# Design review: a minibinder for a Chitinophagaceae DUF3820 protein

The starting design is a 75-residue minibinder that lays its second and third helices against a mostly helical surface of its target, a DUF3820 family protein from Chitinophagaceae.

Target sequence: MEFAQPDREIFQQLVTMKMPFGKYKDVLLCDLPVSYLEWFQRKGFPDGKLGMLLATVYEIKLNGLTGLLTPLKGK

Starting binder: NLPNLSDLSPEEAADEREAERILRAVERAIPDPLDAGIKLFFRAVSEPNPRFREALFRRVRHRRREVFGPEAAAQ

Folding the sequences together gives this model.
């Protein structure tokens, strides 16, 4: 199948994009501590793409699914 | 981590059977096991019923281990 899955692109961005501000600026989104992500969950994730990515990595970590990211982290 | 259906209430067993049906449908539609896991993950995140959502997440975690093996082999 040639179709690039939008879902895979989201996961790819979690292992390539860095947090653009705050305490963990320049840390890969997939490496953000779950406690930091919980703070966003309580206060509201940012609008737009960053907020969607943060919510996604929060759900991944909350549900013990970081193993889905491991194959994408390969160089 | 998949529960024994004989140990469950009728409602819980129905959830597990439906989650299994969904997993099989996703695997039929998406040959790549990583892409299938990601698809099931997003299906689970969108599920409003928390008991059924957990049944879906159990399948995501379980299939990741079966496809990629123990945590050390998933590297």
């Amino acid at each position: 199948m040639e179709f690039a899955q939008p879902d895979r692109e989201i996961f790819q961005q979690l292992v390539t994009m860095k947090m653009p501000f705050g305490k963990y600026k320049d840390v890969l989104l997939c490496d953000l501590p779950v406690s930091y992500l919980e703070w966003f969950q309580r206060k509201g994730f940012p609008d737009g793409k960053l907020g969607m990515l943060l919510a996604t990595v929060y759900e991944i970590k909350l549900n013990g699914l970081t193993g889905l990211l491991t194959p994408l982290k390969g160089k | 981590n998949l529960p024994n259906l004989s140990d469950l209430s009728p409602e819980e067993a129905a959830d597990e059977r439906e989650a299994e049906r969904i997993l099989r449908a996703v695997e039929r539609a998406i040959p790549d096991p990583l892409d299938a896991g990601i698809k099931l993950f997003f299906r689970a995140v969108s599920e409003p019923n928390p008991r059924f959502r957990e049944a879906l997440f159990r399948r995501v975690r379980h299939r990741r281990r079966e496809v990629f093996g123990p945590e050390a082999a998933a590297q």

On binder helix 2, Ile38, Phe41 and Phe42 gather around target Phe11, while Leu34 reaches target Leu68, Pro71 and Leu72. On helix 3, Phe57, Val60 and Arg61 cover target Leu65. Binder Asp32 and Asp35 form salt bridges with target Arg8.

All structures and binding outcomes here are computational estimates, and none has been measured. Each candidate is made from, and compared with, the incumbent, the best design so far.

## 1. Ile38 to Phe, Ala74 to Arg

In this model, Ile38 to Phe with Ala74 to Arg appears to leave the binder worse at binding. The ring adds contact with target Leu68 and Leu72, but binder Leu34 loses Leu72, suggesting competition for space. Binder Arg74 finds no steady partner, and its effect cannot be separated from the ring's.

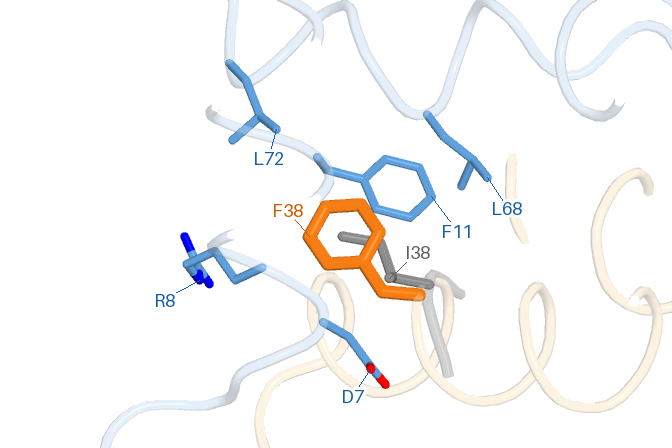
Ile38 to Phe near target Phe11, Leu68 and Leu72, with the old side chain gray, the new one orange and target residues blue. Only one of the repeated predictions is pictured each time, with dashes for its possible hydrogen bonds; the text counts only contacts that most of the models share.

## 2. Lys39 to Arg

Once Lys39 to Arg is introduced, predicted binding is about the same. Lysine only grazes target Asp7, whereas arginine forms a salt bridge with it. The cost of taking both charges out of water may offset that gain. The starting design remains the incumbent.

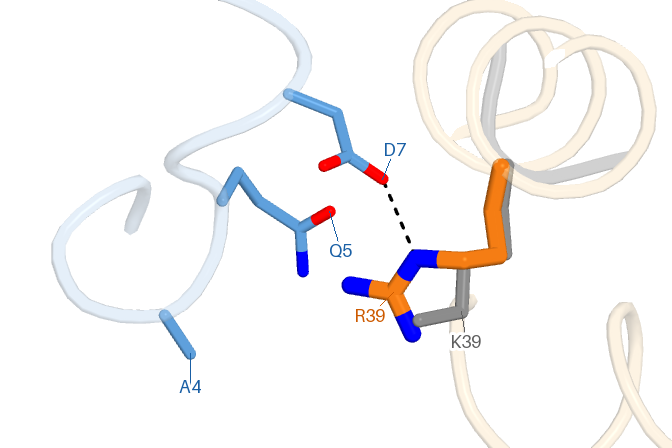
Lys39 to Arg beside target Ala4, Gln5 and Asp7.

## 3. Asp32 to Glu, Phe42 to Leu

The prediction for Asp32 to Glu with Phe42 to Leu is strongly affinity-reducing. Originally, the aspartate pairs with target Arg8 and the ring lies against target Asp7, Ile10, Phe11 and Thr56. Both mutations look conservative, yet the candidate cannot be placed reliably, so no new contacts explain the loss.

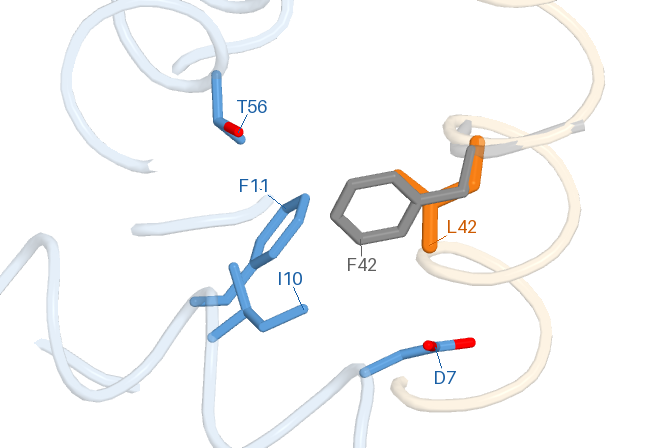
Phe42 to Leu with target Asp7, Ile10, Phe11 and Thr56.

## 4. Phe41 to Lys, Val45 to Ala

When you put Phe41 to Lys and Val45 to Ala into the binder, predicted affinity falls sharply. The incumbent's Phe41 sits among target Phe11, Thr56, Glu59, Ile60 and Leu65, and its Val45 touches Glu59. The candidate's placement is uncertain, but a charge probably suits this largely nonpolar site poorly.

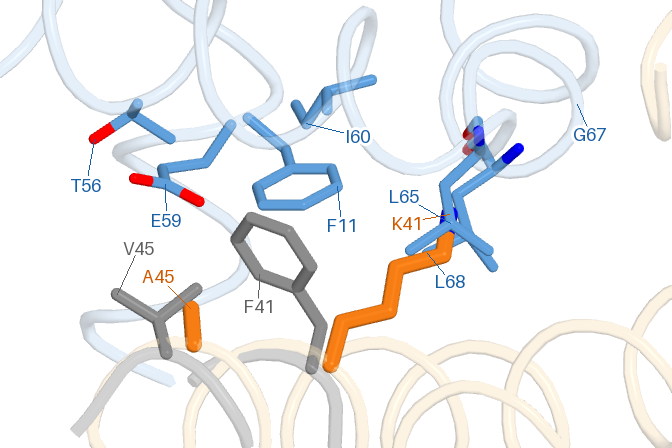
Phe41 to Lys and Val45 to Ala, overlaid on the earlier pose, near target Phe11, Glu59, Ile60 and Leu65.

## 5. Phe42 to Arg, Phe57 to Leu

As modelled, Phe42 to Arg with Phe57 to Leu leaves binding far worse. Binder Arg42 forms a salt bridge with target Asp7 but gives up Ile10, Phe11 and Thr56. Binder Leu57 keeps target Asn63 and loses Leu65. The charge pair apparently cannot repay so much lost packing.

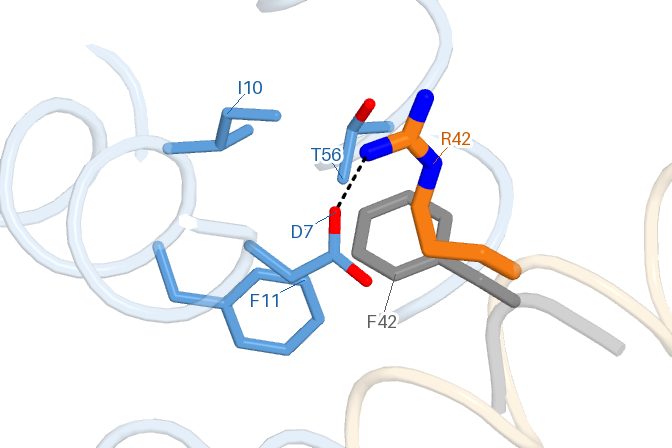
Phe42 to Arg with target Asp7, Ile10, Phe11 and Thr56.

## 6. Phe42 to Met, Ala74 to Gly

With Phe42 to Met and Ala74 to Gly introduced, the design becomes a weaker predicted binder. Of the ring's partners, methionine retains only target Asp7, and glycine loses a faint touch on target Thr70. Hydrophobicity alone may be insufficient at binder position 42, although the pairing leaves that unproven.

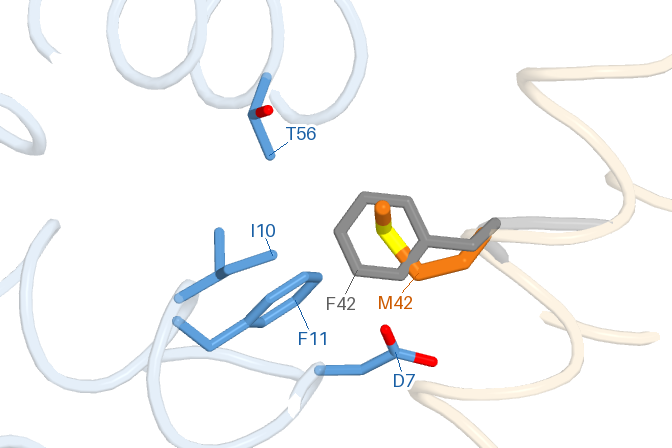
Phe42 to Met with target Asp7, Ile10, Phe11 and Thr56.

## 7. Phe41 to Met, Phe57 to Asn

Phe41 to Met with Phe57 to Asn is computed to be strongly affinity-reducing. Both original rings help cover target Leu65, and a flexible chain and a small amide would plausibly cover it less well. No dependable bound arrangement emerges to check this.

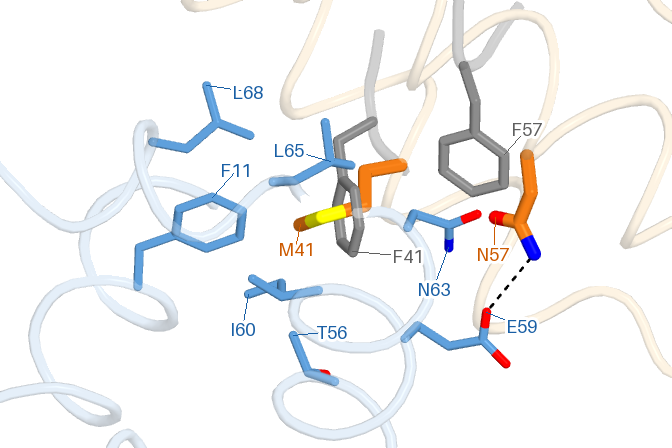
Phe41 to Met and Phe57 to Asn near target Phe11, Ile60, Asn63 and Leu65.

## 8. Phe41 to Ile

When you put Phe41 to Ile into the binder, modelled affinity falls. Isoleucine keeps target Phe11 but loses Thr56, Glu59, Ile60 and Leu65. The binder shifts, rearranging its helix 3 hydrogen bonds and drawing its Leu34 off target Pro71 and Leu72. This lone mutation suggests that the ring's reach helps seat the whole interface.

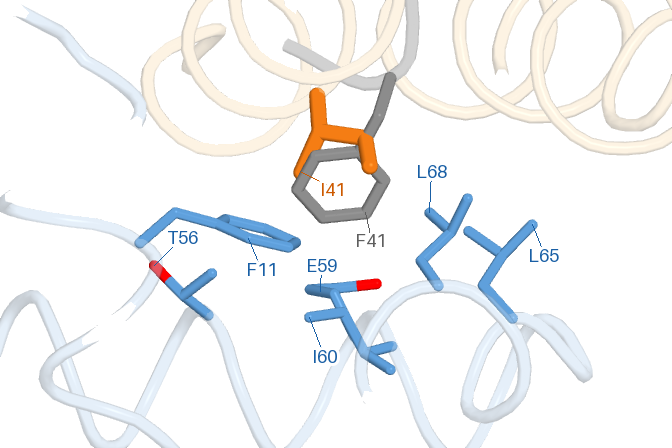
Phe41 to Ile among target Phe11, Thr56, Glu59, Ile60 and Leu65.

## 9. Ser6 to Ala, Arg64 to Gln

In this model, Ser6 to Ala with Arg64 to Gln appears to improve binding. Binder Arg64 rests against target Gly67 and Leu68, whereas glutamine hydrogen-bonds to the backbone of target Gly64, Gly67 and Leu68 and touches Leu65. An amide can both donate and accept hydrogen bonds, which suits exposed backbone. Binder Phe68 also gains contact with target Leu68.

Binder residue 6 has no steady target contact in either form, so glutamine is the likelier cause, though it is not tested alone. Both mutations carry forward in the new incumbent.

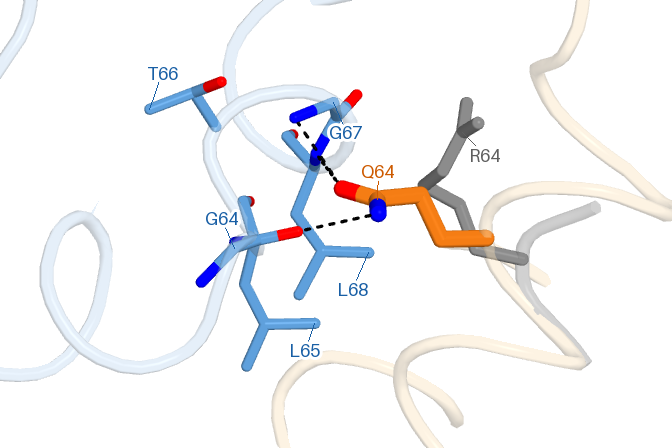
Arg64 to Gln beside the target stretch from Gly64 to Leu68.

## 10. Phe57 to Gln

Once Phe57 to Gln is introduced, the binder is predicted to bind more weakly. Glutamine still meets target Asn63 but misses Leu65, and a salt bridge from binder Arg53 to target Glu59 disappears. A polar side chain seems a poor replacement for the ring covering that leucine.

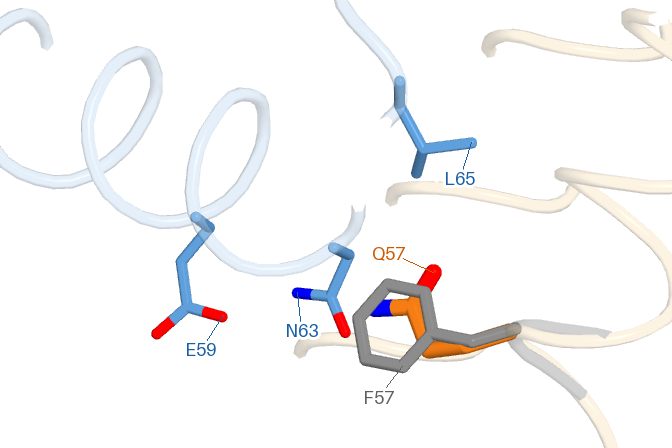
Phe57 to Gln with target Glu59, Asn63 and Leu65.

## 11. Val45 to Phe, Arg61 to Ser

The computed verdict on Val45 to Phe with Arg61 to Ser is affinity-reducing. The ring extends beyond target Glu59 to Ala55 and Thr56. Serine, however, loses arginine's hydrogen bond to the target Asn63 backbone and scarcely reaches Leu65. That loss may outweigh the added packing, or the ring may itself be unhelpful.

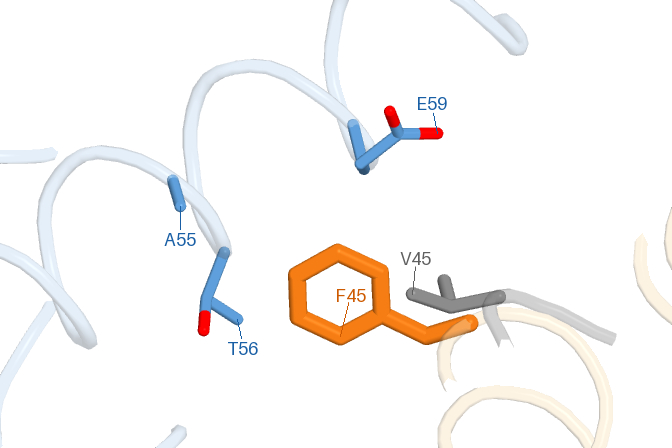
Val45 to Phe with target Ala55, Thr56 and Glu59.

## 12. Ile38 to Val, Phe41 to Thr

Put Ile38 to Val and Phe41 to Thr into the binder, and expected affinity drops steeply. Valine loses target Arg8, and threonine reaches only target Phe11 and Leu68. The binder's Asp32 salt bridge and Arg61 hydrogen bond also go, suggesting that shrinking the core unsettles the polar contacts around it.

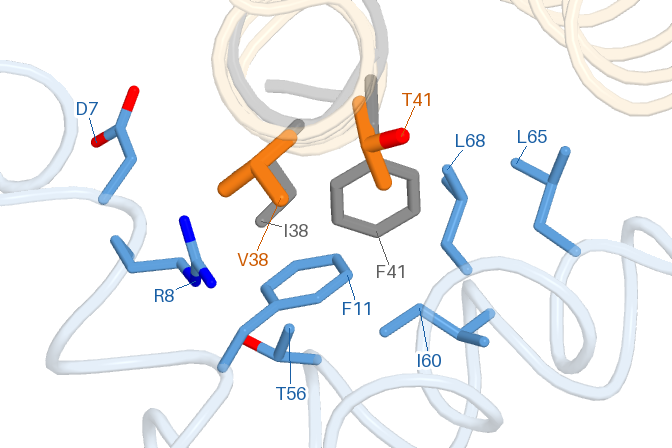
Ile38 to Val and Phe41 to Thr near target Arg8, Phe11, Ile60 and Leu68.

## 13. Asp32 to Ser, Asp35 to Ala

In this model, Asp32 to Ser with Asp35 to Ala leaves the binder far worse at binding. The salt bridges to target Arg8 vanish, as serine has no steady partner and alanine merely brushes the arginine. Negative charge here appears important, though each aspartate's share is unresolved.

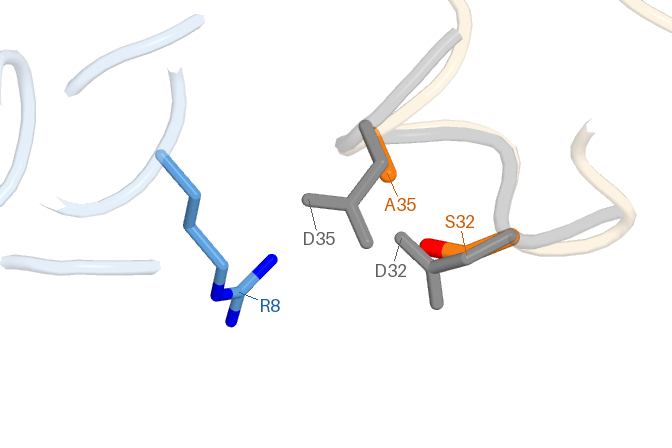
Asp32 to Ser and Asp35 to Ala beside target Arg8.

## 14. Phe42 to Asn, Val60 to Leu

Once Phe42 to Asn and Val60 to Leu are introduced, predicted binding weakens. Asparagine gives up the ring's packing and only skims target Gln5, Pro6 and Asp7. Leucine contacts target Leu65 as valine does, making the missing ring the more likely explanation.

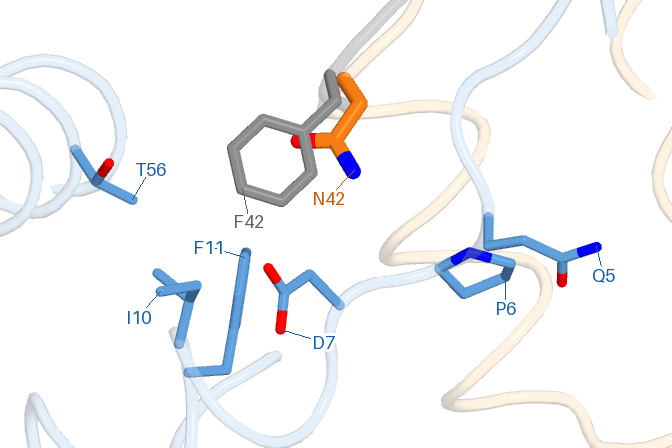
Phe42 to Asn near target Gln5, Pro6, Asp7, Ile10 and Phe11.

## 15. Leu34 to Ile

The prediction for Leu34 to Ile is affinity-reducing. Isoleucine holds target Pro71 but loses Arg8, Leu68 and Leu72, and binder Arg53 loses its salt bridge. The two side chains are the same size, so shape probably matters: branching closer to the backbone seems to fit this patch less well.

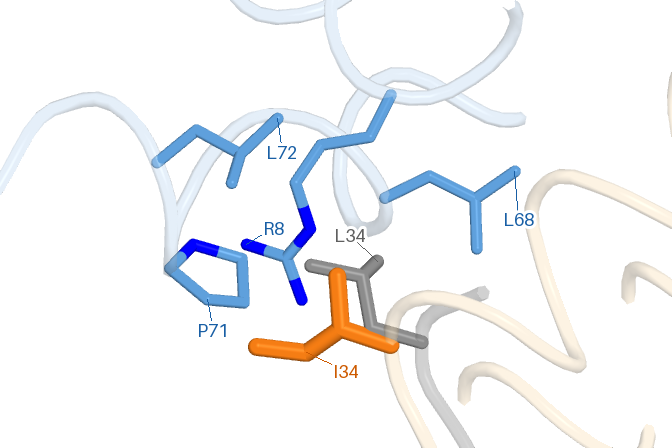
Leu34 to Ile with target Arg8, Leu68, Pro71 and Leu72.

## 16. Leu34 to Tyr

When you put Leu34 to Tyr into the binder, computed affinity falls. Tyrosine keeps target Arg8 and Leu72 and hydrogen-bonds to the Leu68 backbone, but no longer nestles against Leu68 or Pro71. Binder Gln64 gains contact with target Leu68 while losing its bond to Gly64. The larger side chain apparently costs more in fit than its hydroxyl returns.

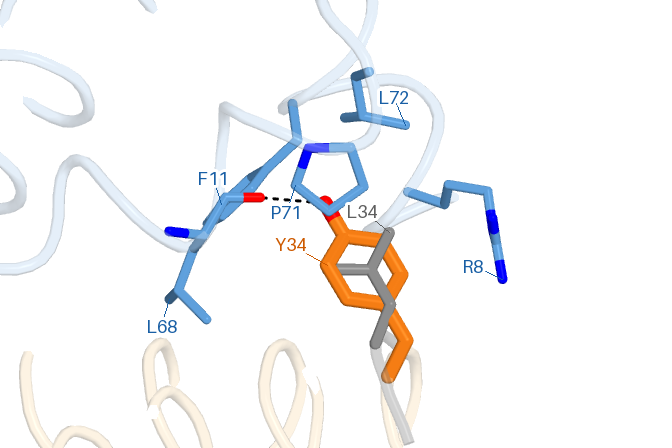
Leu34 to Tyr near target Arg8, Leu68, Pro71 and Leu72.

## 17. Phe41 to Tyr, Phe57 to Val

As modelled, Phe41 to Tyr with Phe57 to Val appears to worsen binding. Tyrosine retains target Phe11, Ile60 and Leu65 but loses Thr56 and Glu59, while valine loses Leu65. Binder Phe42 and Phe68 also part from target Thr56 and Leu68, respectively. The added hydroxyl, the shorter valine or both could be responsible.

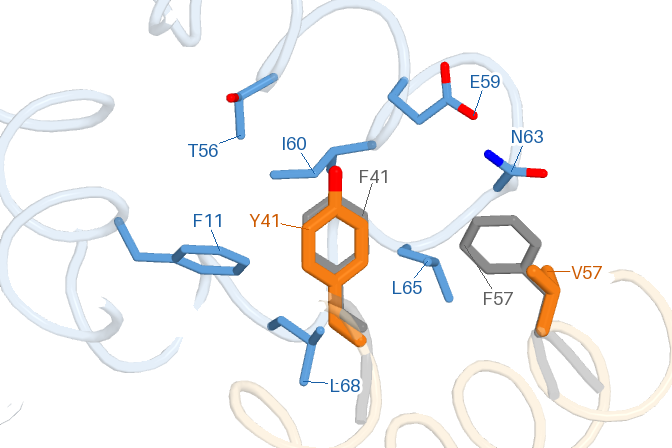
Phe41 to Tyr and Phe57 to Val near target Phe11, Thr56, Asn63 and Leu65.

## 18. Gly37 to Leu

Once Gly37 to Leu is introduced, the design becomes a tighter predicted binder. Glycine hardly reaches target Leu68, whereas leucine settles against it, as binder Gln64 now does too. Leucine probably fills a nonpolar gap and may also steady helix 2. The gain comes despite the loss of binder Arg53's salt bridge to target Glu59, so that pair looks dispensable. The mutation is kept.

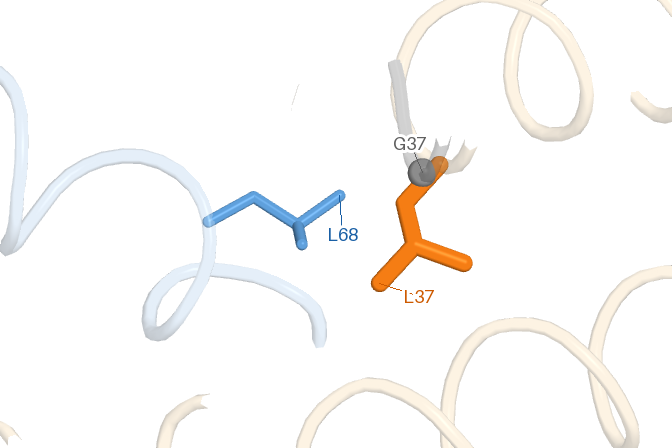
Gly37 to Leu beside target Leu68.

## The best design and what the target wants

The best design carries Ser6 to Ala, Gly37 to Leu and Arg64 to Gln. It is predicted to bind far better than the start, and its interface is modelled with confidence.

Final binder: NLPNLADLSPEEAADEREAERILRAVERAIPDPLDALIKLFFRAVSEPNPRFREALFRRVRHRQREVFGPEAAAQ

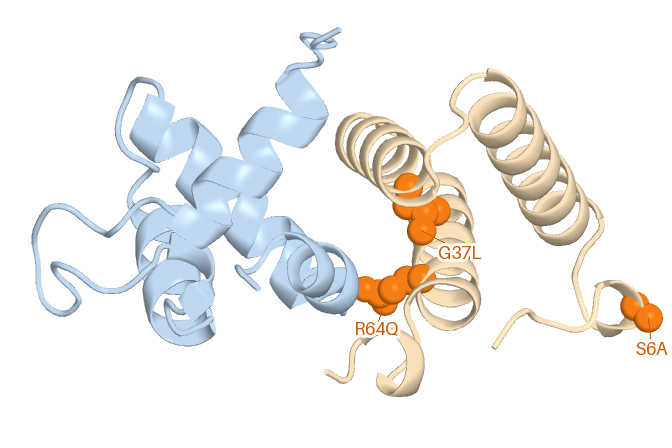
The final complex, with the target pale blue, the binder pale orange and side chains that differ from the start as orange spheres.

The predictions favor a nonpolar core of binder Ile38, Phe41 and Phe42 around target Phe11, with binder Phe57 and Val60 covering target Leu65. Lone mutations support phenylalanine at 41 and 57, while the case for 38 and 42 rests on paired ones. Leucines at binder positions 34 and 37 suit the patch around target Leu68.

Around that core, the predictions favor binder Asp32 and Asp35 facing target Arg8, with binder Arg61 and Gln64 hydrogen-bonding to the target backbone between Asn63 and Leu68. They argue against smaller or more polar replacements for the core rings, isoleucine or tyrosine at 34, and removing the acidic pair. An added salt bridge to target Asp7 brings no evident benefit. The predicted gains come with the core left intact and a closer fit around target Leu68.